# Tuning an antibody against a DUF551 protein

A lysine on a loop of the target, a DUF551 domain-containing protein from Gammaproteobacteria, is surrounded by heavy-chain side chains in the starting antibody Fv. All structures and outcomes here are computed, and none has been checked by experiment.

Target: MTTPETIQDIEIYAKNLKLADIRSWLESCFTSVETAQSGKVVHDLILDGNIPLMIVENAVGKAWTSIWFKSPHTPWSDDRECARSLQSFAGCRVRANAAPWSDGEDMDEWWQVTESGEESTVSWPNAG

Starting Fv: VH: EVQLQQSGPDLVKPGASVKISCKTSGYTFTDYIMHWVKQSHGKSLEWIGGISLDDGFESYNQKFKDKATMTVDKSSSTGYMELRSLTSEDSAVYYCTRLENDDDDFLLKMYWGQGTLVTVSS VL: DIQMTQTTSSLSASLGDRVTITCSASQGKRVPVNWYQQKPDGTVKLLIYYRKNLASGVPSRFSGSGSGTDYSLTISNLEPEDIATYYCQQFFPFLWTFGGGTKLEIK

Computed backbone of the complex, before any changes:
């Protein structure tokens, strides 16, 4: 017996999006966006004083940046809603989990919204 | 087949510099990242840094940012790593690797050089 | 940055055994993990990339698994040529972190 995994955190991947644009989007969604620790590629931020966020530039190849909200206290109910928000803001391609996964379900299946706003399911085996 | 050929072993004095080369043979793609890895005798692999051929973007392990300088020469498909202000702690085998850029659907293609022994005399 | 830990530094096994080598990441939900084999002569090659994908030319007796922070490399039928040191690695194109390595010996 496995209860359906509640999506309590949010993880999305954005294609060809610079850190500065991600920060602008976060500032449009949250009251405060503060850097806790920042390296060349990995950035730890705190949103509204209590929402940990990890950004990894070049997380898959050179083009994809991962954005991981380590909290259930975001404005979005799931990864797809978050992805749509970013795509609307920046016009970039965004990928999110196709469905909540557990117990070794197909981890290569992803949901995607394109630069033009089209939504689909894609196979993405190289996303960690 | 792509092969990476590194320059031969070097015996150097403390305080000097050494420059190691890593040449790609075979047909080359222009969009790859060359990485450098250190391994002291009997120790684990330690990442030094990577440099992108196409735009020159480089990222260093902070431990090595004041020790190592990576460069690339597109025309000869050769990467270089210079180690400066050598001490006995720099005695190691140094590997280059070539990572072809994998954004979406490419299989990961990675090639390793044979290693270059650097010995810093006491 | 993400730290990679291989708590077992040395492992002995018999020919034909199933061997599992483990690796833990300090943080992450989906850590991109590669596995490398270093033969005694120093030769290094990629075995597994992105957690589970078998690199070209690698025998099918090698496999990788894991998620979250815990990852493993399995050799299903140990052969003499598998004497080597195995490294896990957190892999981003511009940020690499190696584990400490696990030396595999045939007893």
């Amino acid at each position: 017996m496995t209860t359906p995994e509640t999506i309590q955190d949010i993880e999305i991947y954005a294609k060809n999006l610079k850190l500065a644009d991600i920060r602008s989007w976060l500032e449009s969604c949250f009251t405060s966006v503060e850097t806790a620790q920042s390296g060349k590629v990995v950035h730890d931020l705190i949103l509204d004083g209590n929402i940990p966020l990890m950004i990894v530039e070049n997380a898959v190849g050179k083009a994809w940046t991962s954005i991981w909200f380590k909290s259930p206290h975001t404005p979005w109910s799931d990864d797809r809603e978050c992805a749509r928000s970013l795509q609307s803001f920046a016009g970039c391609r965004v990928r999110a989990n196709a469905a909540p996964w557990s117990d070794g379900e197909d981890m290569d299946e992803w949901w995607q919204v394109t630069e033009s706003g089209e939504e689909s399911t894609v196979s993405w085996p190289n996303a960690g | 087949e792509v092969q990476l050929q590194q320059s031969g072993p070097d015996l150097v004095k403390p305080g000097a510099s050494v420059k190691i080369s890593c040449k790609t043979s075979g047909y080359t793609f222009t969009d790859y990242i060359m990485h450098w890895v250190k391994q002291s005798h009997g120790k684990s692999l330690e990442w030094i840094g990577g440099i992108s051929l196409d735009d020159g973007f480089e990222s260093y392990n902070q431990k090595f940012k004041d020790k190592a300088t990576m460069t690339v020469d597109k025309s000869s498909s050769t990467g270089y790593m210079e180690l400066r202000s050598l001490t006995s702690e720099d005695s190691a085998v140094y590997y280059c690797t070539r990572l072809e850029n994998d954004d979406d659907d490419f299989l990961l293609k990675m090639y390793w050089g044979q290693g270059t022994l650097v010995t810093v005399s006491s | 940055d993400i730290q990679m830990t291989q708590t077992t530094s040395s492992l002995s096994a018999s020919l034909g055994d199933r061997v599992t080598i483990t690796c833990s990441a300090s943080q992450g939900k989906r850590v991109p993990v590669n596995w490398y084999q270093q033969k005694p002569d120093g030769t290094v090659k990629l075995l597994i990339y992105y957690r589970k994908n078998l690199a070209s030319g690698v025998p099918s007796r090698f496999s990788g698994s894991g998620s979250g922070t815990d990852y493993s490399l399995t050799i299903s039928n140990l052969e003499p040529e598998d004497i080597a040191t195995y490294y896990c690695q957190q892999f981003f194109p511009f940020l690499w972190t190696f584990g400490g390595g696990t030396k595999l010996e045939i007893k």

Numbering is sequential along each chain, so that lysine is Lys62. Antibody residues are marked heavy-chain or light-chain; all others are the target's.

## 1. Light-chain Gly28 and Leu95

Light-chain Gly28→Gln with Leu95→Ile yields a much looser predicted binder than the starting design. The glycine, in CDR-L1, grazes Trp68, and the leucine, in CDR-L3, rests on Val41. Added bulk or altered branching may fit poorly, but the variant cannot be placed reliably enough to tell.

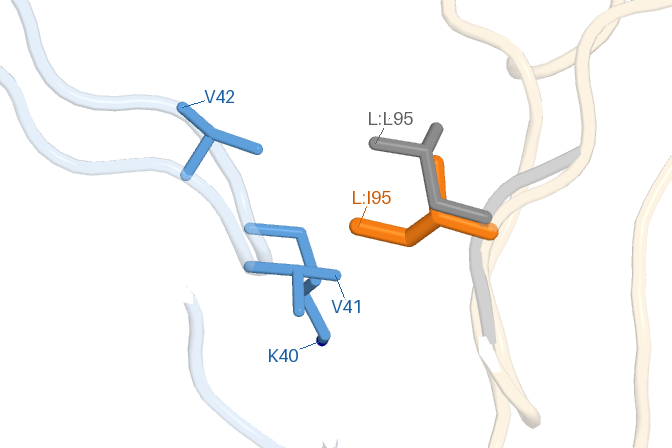
Light-chain Leu95→Ile, overlaid on the earlier pose near Lys40, Val41 and Val42, with the old side chain gray, the new orange and the target blue. In every panel, a dashed line is a polar contact in that particular model; the discussion ignores those that don't recur across predictions.

## 2. Heavy-chain Asp54 and light-chain Phe94

Our model estimates that heavy-chain Asp54→Ser with light-chain Phe94→Gln diminishes binding. The CDR-H2 aspartate forms a salt bridge with Lys62, while the phenylalanine lies against Asn58 and Lys62. The new pose is uncertain, but removing both a charge and a ring plausibly leaves the lysine less well held.

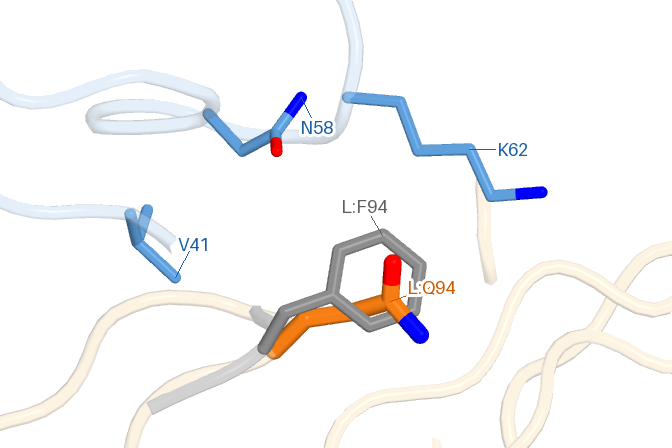
Light-chain Phe94→Gln, overlaid on the earlier pose near Val41, Asn58 and Lys62.

## 3. Heavy-chain Asp54 and Asp104

Against the running best, heavy-chain Asp54→Glu with Asp104→Glu likely loses heavily on binding. The aspartates pair with Lys62 and Lys15, respectively. Glutamate keeps the charge but reaches one carbon farther, so geometry may matter, although no dependable pose emerges to show it.

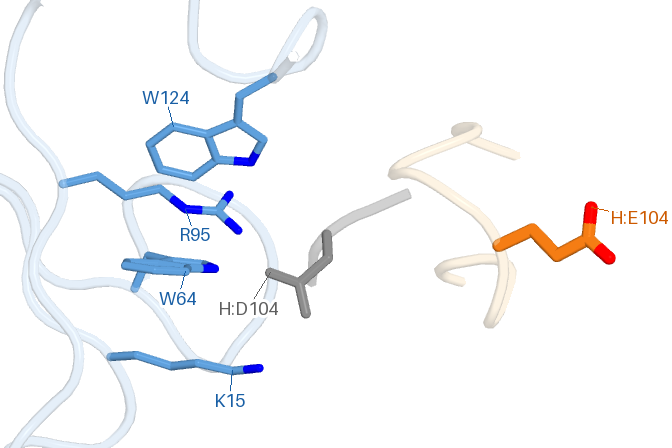
Heavy-chain Asp104→Glu, overlaid on the earlier pose near Lys15, Trp64, Arg95 and Trp124.

## 4. Heavy-chain Ser59 and Asp103

The thing to know about heavy-chain Ser59→Leu with Asp103→Val is that it weakens the predicted interaction. The serine only brushes Lys40, but the CDR-H3 aspartate hydrogen-bonds to the backbone of Lys62 and Ala63. Valine's side chain cannot do that, a possible cause, though the variant's placement is unresolved.

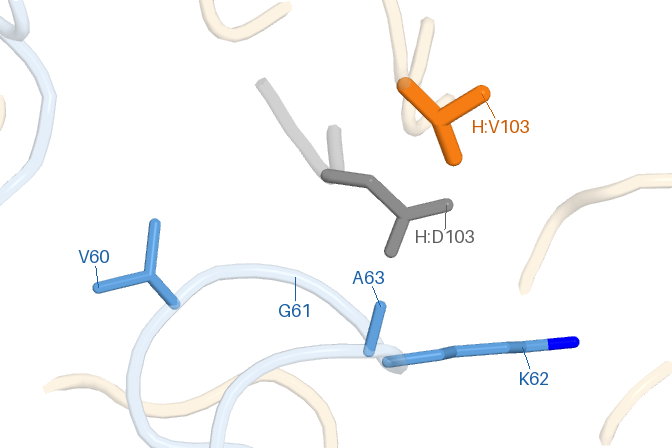
Heavy-chain Asp103→Val, overlaid on the earlier pose beside Val60, Gly61, Lys62 and Ala63.

## 5. Light-chain Arg51 and Lys52

Light-chain Arg51→His with Lys52→Arg is expected to yield a far looser binder. In CDR-L2, the original arginine meets Met107 and the Gly128 backbone, and the lysine pairs with Asp108. Histidine is shorter and mostly neutral, while arginine keeps lysine's charge in a broader shape. Without a trustworthy pose, the cause stays open.

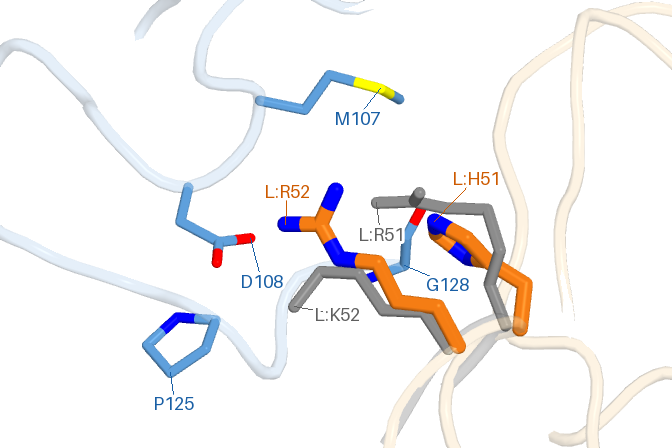
Light-chain Arg51→His and Lys52→Arg, overlaid on the earlier pose near Met107, Asp108, Pro125 and Gly128.

## 6. Light-chain Lys29 and Pro93

Our model estimates that light-chain Lys29→Pro with Pro93→Ile boosts binding. The pose shifts. The lysine's salt bridge to Asp9 and contact with Trp68 give way to proline lying against Glu11, Val56 and Ser66. The isoleucine keeps the old Gly61 contact and adds Asn58, including a hydrogen bond between backbones.

Proline lacks a backbone NH, so replacing it may enable that bond, while the new proline may stiffen CDR-L1. Neither substitution can be credited alone. Both carry forward into the running best.

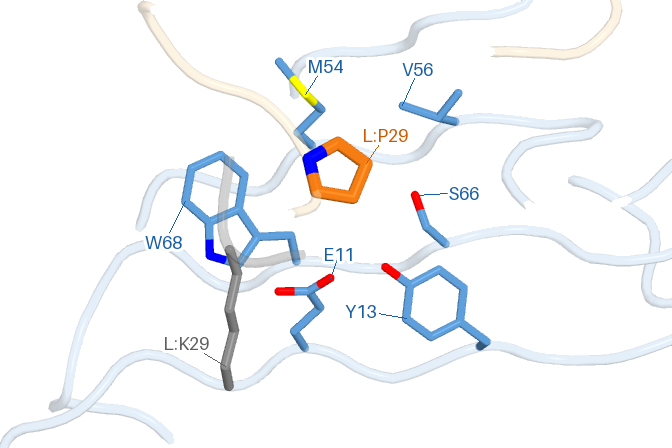
Light-chain Lys29→Pro near Glu11, Tyr13, Val56 and Ser66, with the old binder overlaid on the new pose.

## 7. Heavy-chain Phe106 and light-chain Gly28

Heavy-chain Phe106→Ile with light-chain Gly28→Ile likely loses to the running best by a wide margin. The CDR-H3 ring spans Val60, Trp64, Arg95 and Pro125; in the shifted pose, its replacement reaches only Val60. Light-chain Ile28 finds no lasting partner. Reduced coverage of the target is a plausible cost.

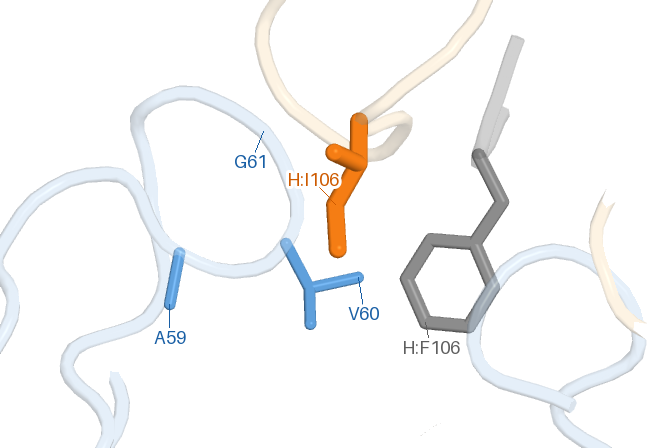
Heavy-chain Phe106→Ile near Ala59, Val60 and Gly61, with the old binder overlaid on the new pose.

## 8. Heavy-chain Asp54 and light-chain Leu95

Heavy-chain Asp54→Tyr with light-chain Leu95→Tyr greatly weakens the modelled interaction. The heavy-chain tyrosine gives up the Lys62 salt bridge and settles against nothing. The light-chain tyrosine meets Val42 instead of Val41, and the pose moves, suggesting that the larger rings are hard to accommodate together.

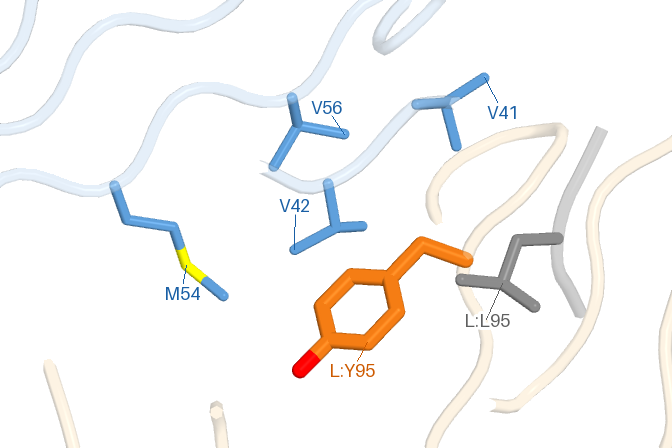
Light-chain Leu95→Tyr beside Val41, Val42, Met54 and Val56.

## 9. Heavy-chain Asn101 and light-chain Phe92

Heavy-chain Asn101→Phe with light-chain Phe92→Ile yields a tighter predicted binder. The asparagine only skims Gly61 and Lys62, whereas phenylalanine lies against Gly61, whose lack of a side chain can leave backbone open to a flat ring. The isoleucine keeps Val56 but gives up Val42 and Ala59.

Elsewhere, light-chain Arg30 and Asn53 gain hydrogen bonds to Tyr13 and Ala127, while heavy-chain Asp54 loses its salt bridge. The benefit may therefore come from a broader resettling. Both substitutions join the running best.

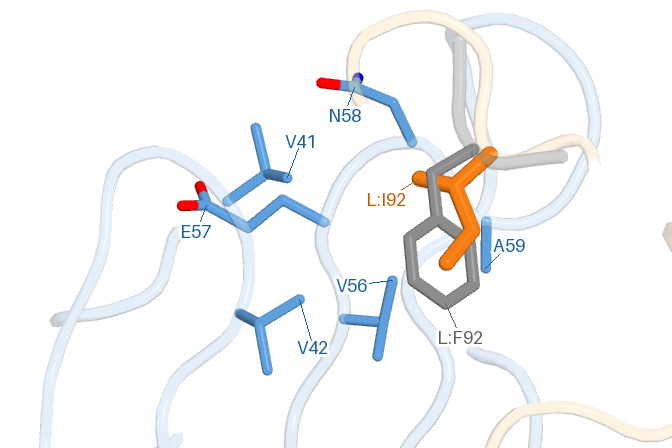
Light-chain Phe92→Ile near Val42, Val56, Asn58 and Ala59.

## 10. Heavy-chain Phe57 and light-chain Lys52

Our model estimates that heavy-chain Phe57→Trp with light-chain Lys52→Glu diminishes binding. The phenylalanine rests on Lys40, but tryptophan only grazes Val41 and Asn58. Glutamate touches Met107, loses the lysine's hydrogen bond to the Pro125 backbone and brings negative charge close to Asp108. Repulsion probably adds to the lost contacts.

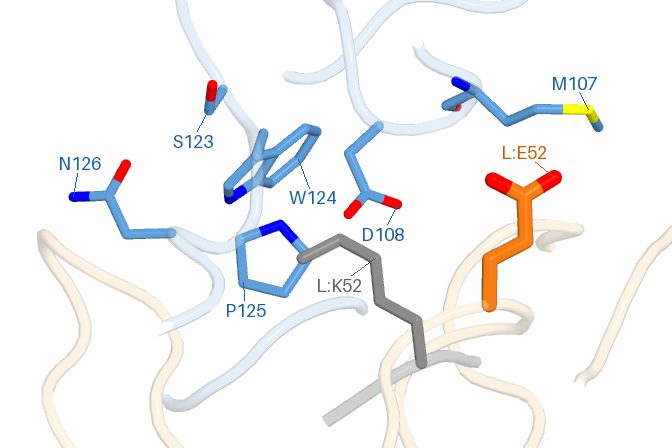
Light-chain Lys52→Glu near Met107, Asp108 and Pro125.

## 11. Heavy-chain Ile33 and Phe101

Against the running best, heavy-chain Ile33→Phe with Phe101→Met likely loses badly on binding. The CDR-H1 isoleucine scarcely reaches Lys62; both new side chains press against it, and methionine also keeps Gly61. However, the pose shifts and heavy-chain Asp103 loses its bonds to the Lys62 and Ala63 backbone. The added contacts may come at the expense of these better ones.

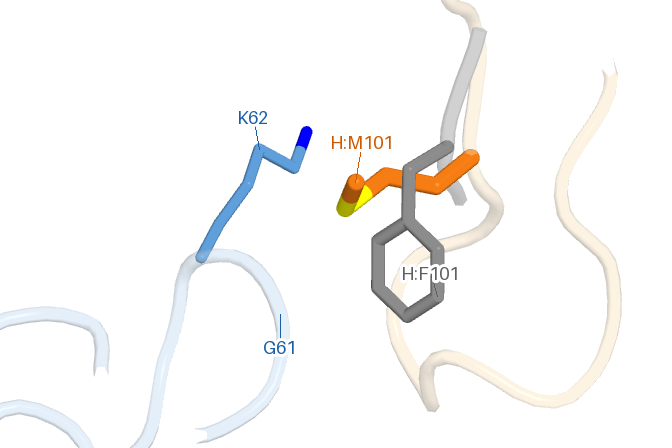
Heavy-chain Phe101→Met beside Gly61 and Lys62.

## 12. Heavy-chain Phe101 and light-chain Phe91

The thing to know about heavy-chain Phe101→Ile with light-chain Phe91→Met is that it sharply weakens the predicted interaction. Isoleucine still meets Gly61, and methionine brushes Ala59 just as the ring does, so local contacts do not explain the drop. Farther away, light-chain Gln27 loses its hydrogen bond to Lys70, and heavy-chain Phe106 leaves Asn126.

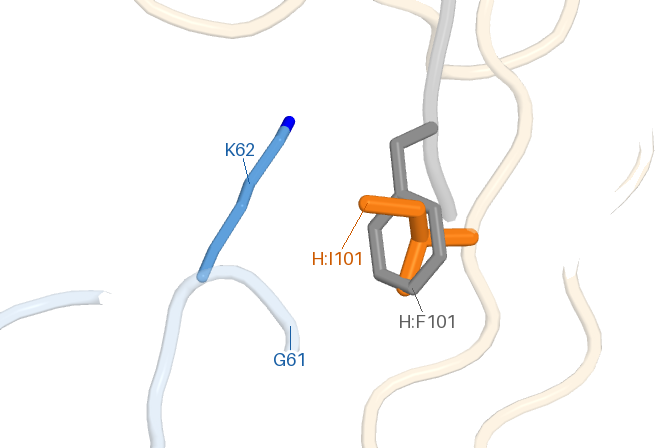
Heavy-chain Phe101→Ile beside Gly61 and Lys62.

## 13. Heavy-chain Phe106 and light-chain Phe94

Heavy-chain Phe106→Arg with light-chain Phe94→Tyr is predicted to yield a looser binder. The heavy-chain ring now covers Val60, Pro125 and Asn126, while arginine merely skims Asn126 in a shifted pose. Tyrosine keeps the same faint contacts with Val41 and Asn58. A flexible, charged side chain seems a poor cover for the largely nonpolar patch.

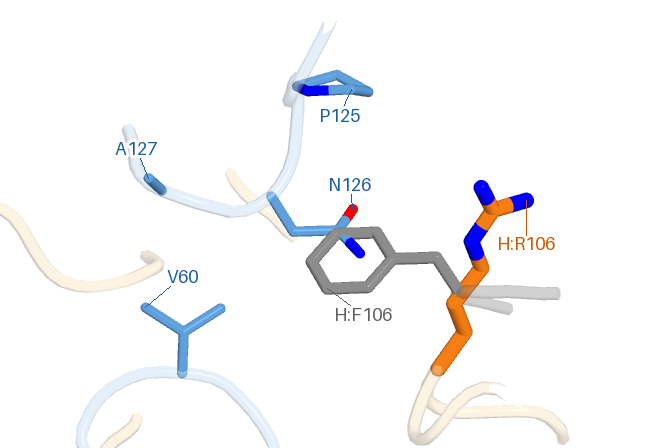
Heavy-chain Phe106→Arg near Val60, Pro125, Asn126 and Ala127.

## 14. Heavy-chain Asp31 and light-chain Tyr50

Our model estimates that heavy-chain Asp31→Trp with light-chain Tyr50→His greatly diminishes binding. Tryptophan leans on Lys62 but cannot replace the salt bridge. The tyrosine touches Val60 and Pro125 and hydrogen-bonds to the Gly61 backbone; the shorter histidine keeps only Pro125. Heavy-chain Asp103 also loses its backbone partners, so the lysine's loop appears to be released at several points.

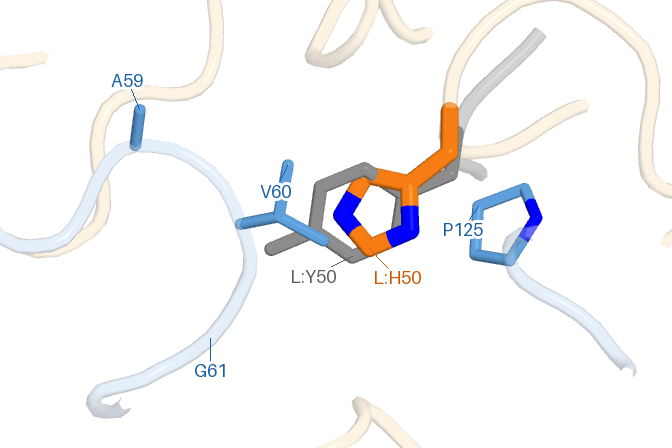
Light-chain Tyr50→His near Ala59, Val60, Gly61 and Pro125.

## 15. Heavy-chain Phe106 and light-chain Arg51

Heavy-chain Phe106→Thr with light-chain Arg51→Ile likely falls far behind the running best on binding. Threonine only grazes Pro125, apparently too small to cover the ring's patch. The arginine's faint contacts with Met107 and Asp108 dwindle to Met107 alone. The pose moves, and heavy-chain Asp103 again loses its hold.

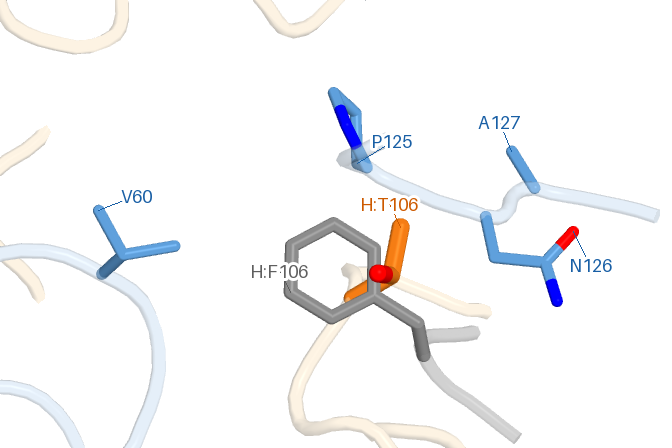
Heavy-chain Phe106→Thr near Val60, Pro125, Asn126 and Ala127.

## 16. Heavy-chain Ile33 and light-chain Ile92

Heavy-chain Ile33→Leu with light-chain Ile92→Val leaves the predicted interaction about the same. Leucine loses only a marginal Lys62 contact, while valine keeps Val56 and adds Ala59. Both substitutions preserve aliphatic character, which may explain the tolerance. Neither is carried forward.

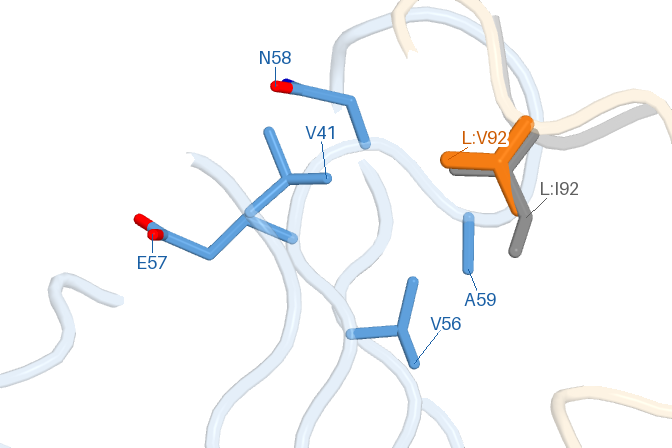
Light-chain Ile92→Val near Val56, Asn58 and Ala59.

## 17. Heavy-chain Phe106 and light-chain Lys52

Heavy-chain Phe106→Leu with light-chain Lys52→Asn yields a looser binder in the model. Leucine keeps Val60 and finds Trp124, but loses Pro125 and Asn126. The short, neutral asparagine scarcely reaches Asp108 and drops the bond to the Pro125 backbone. Both substitutions loosen contact with the target's C-terminal stretch, a plausible cause.

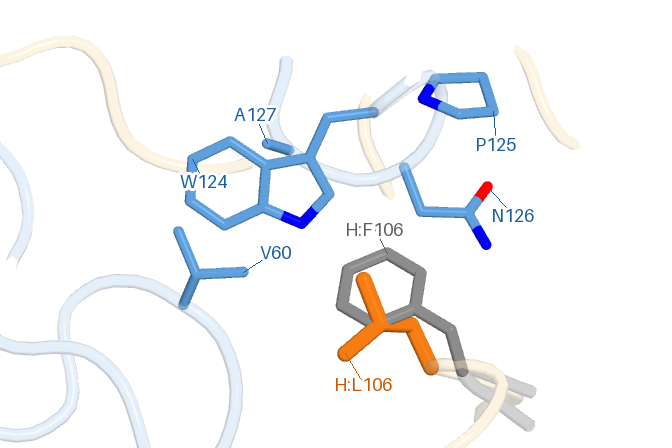
Heavy-chain Phe106→Leu near Val60, Trp124, Pro125 and Asn126.

## The best design

Variant 9 is the overall best, carrying heavy-chain Asn101→Phe and light-chain Lys29→Pro, Phe92→Ile and Pro93→Ile. Its predicted binding is far better than the starting design's, and its interface is modelled with moderate confidence.

Final Fv: VH: EVQLQQSGPDLVKPGASVKISCKTSGYTFTDYIMHWVKQSHGKSLEWIGGISLDDGFESYNQKFKDKATMTVDKSSSTGYMELRSLTSEDSAVYYCTRLEFDDDDFLLKMYWGQGTLVTVSS VL: DIQMTQTTSSLSASLGDRVTITCSASQGPRVPVNWYQQKPDGTVKLLIYYRKNLASGVPSRFSGSGSGTDYSLTISNLEPEDIATYYCQQFIIFLWTFGGGTKLEIK

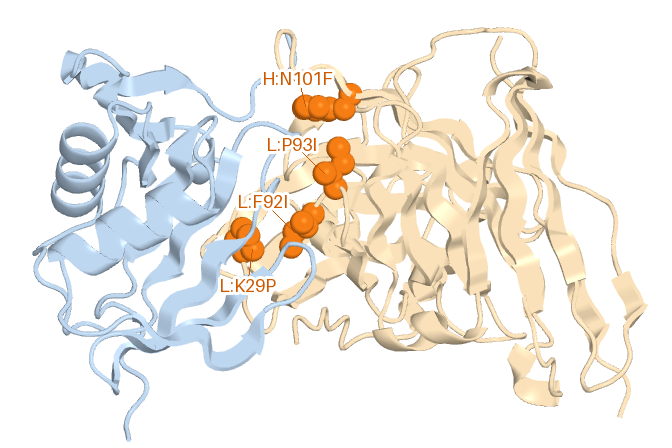
The whole final complex, with the target pale blue, the binder pale orange and the changed side chains as orange spheres.

## What the target wants

Because substitutions come in pairs, preferences at single positions are inferences. Around the loop from Val60 to Ala63, the predictions favor acids and flat rings: heavy-chain Asp31 pairing with Lys62, Asp103 bonding to the backbone, and Phe101 over Gly61. Heavy-chain Phe106 and light-chain Tyr50 both bridge Val60 and Pro125, and every variant replacing either fares worse.

Near Tyr13, Val56 and Asn58, the predictions favor compact nonpolar side chains: light-chain Pro29, Ile93, and isoleucine or valine at 92. Light-chain Arg30 pairs with Glu11, and Val31 nestles among Tyr13, Val60, Trp110 and Pro125. At the edges, they favor keeping light-chain Leu95 against Val41, light-chain Lys52 beside Asp108 and heavy-chain Phe57 against Lys40.

The predictions argue against an acid near Asp108, enlarging light-chain Gly28, and new contacts that dislodge heavy-chain Asp103. They also caution against replacing heavy-chain Asp54, even though its salt bridge is absent from the best design.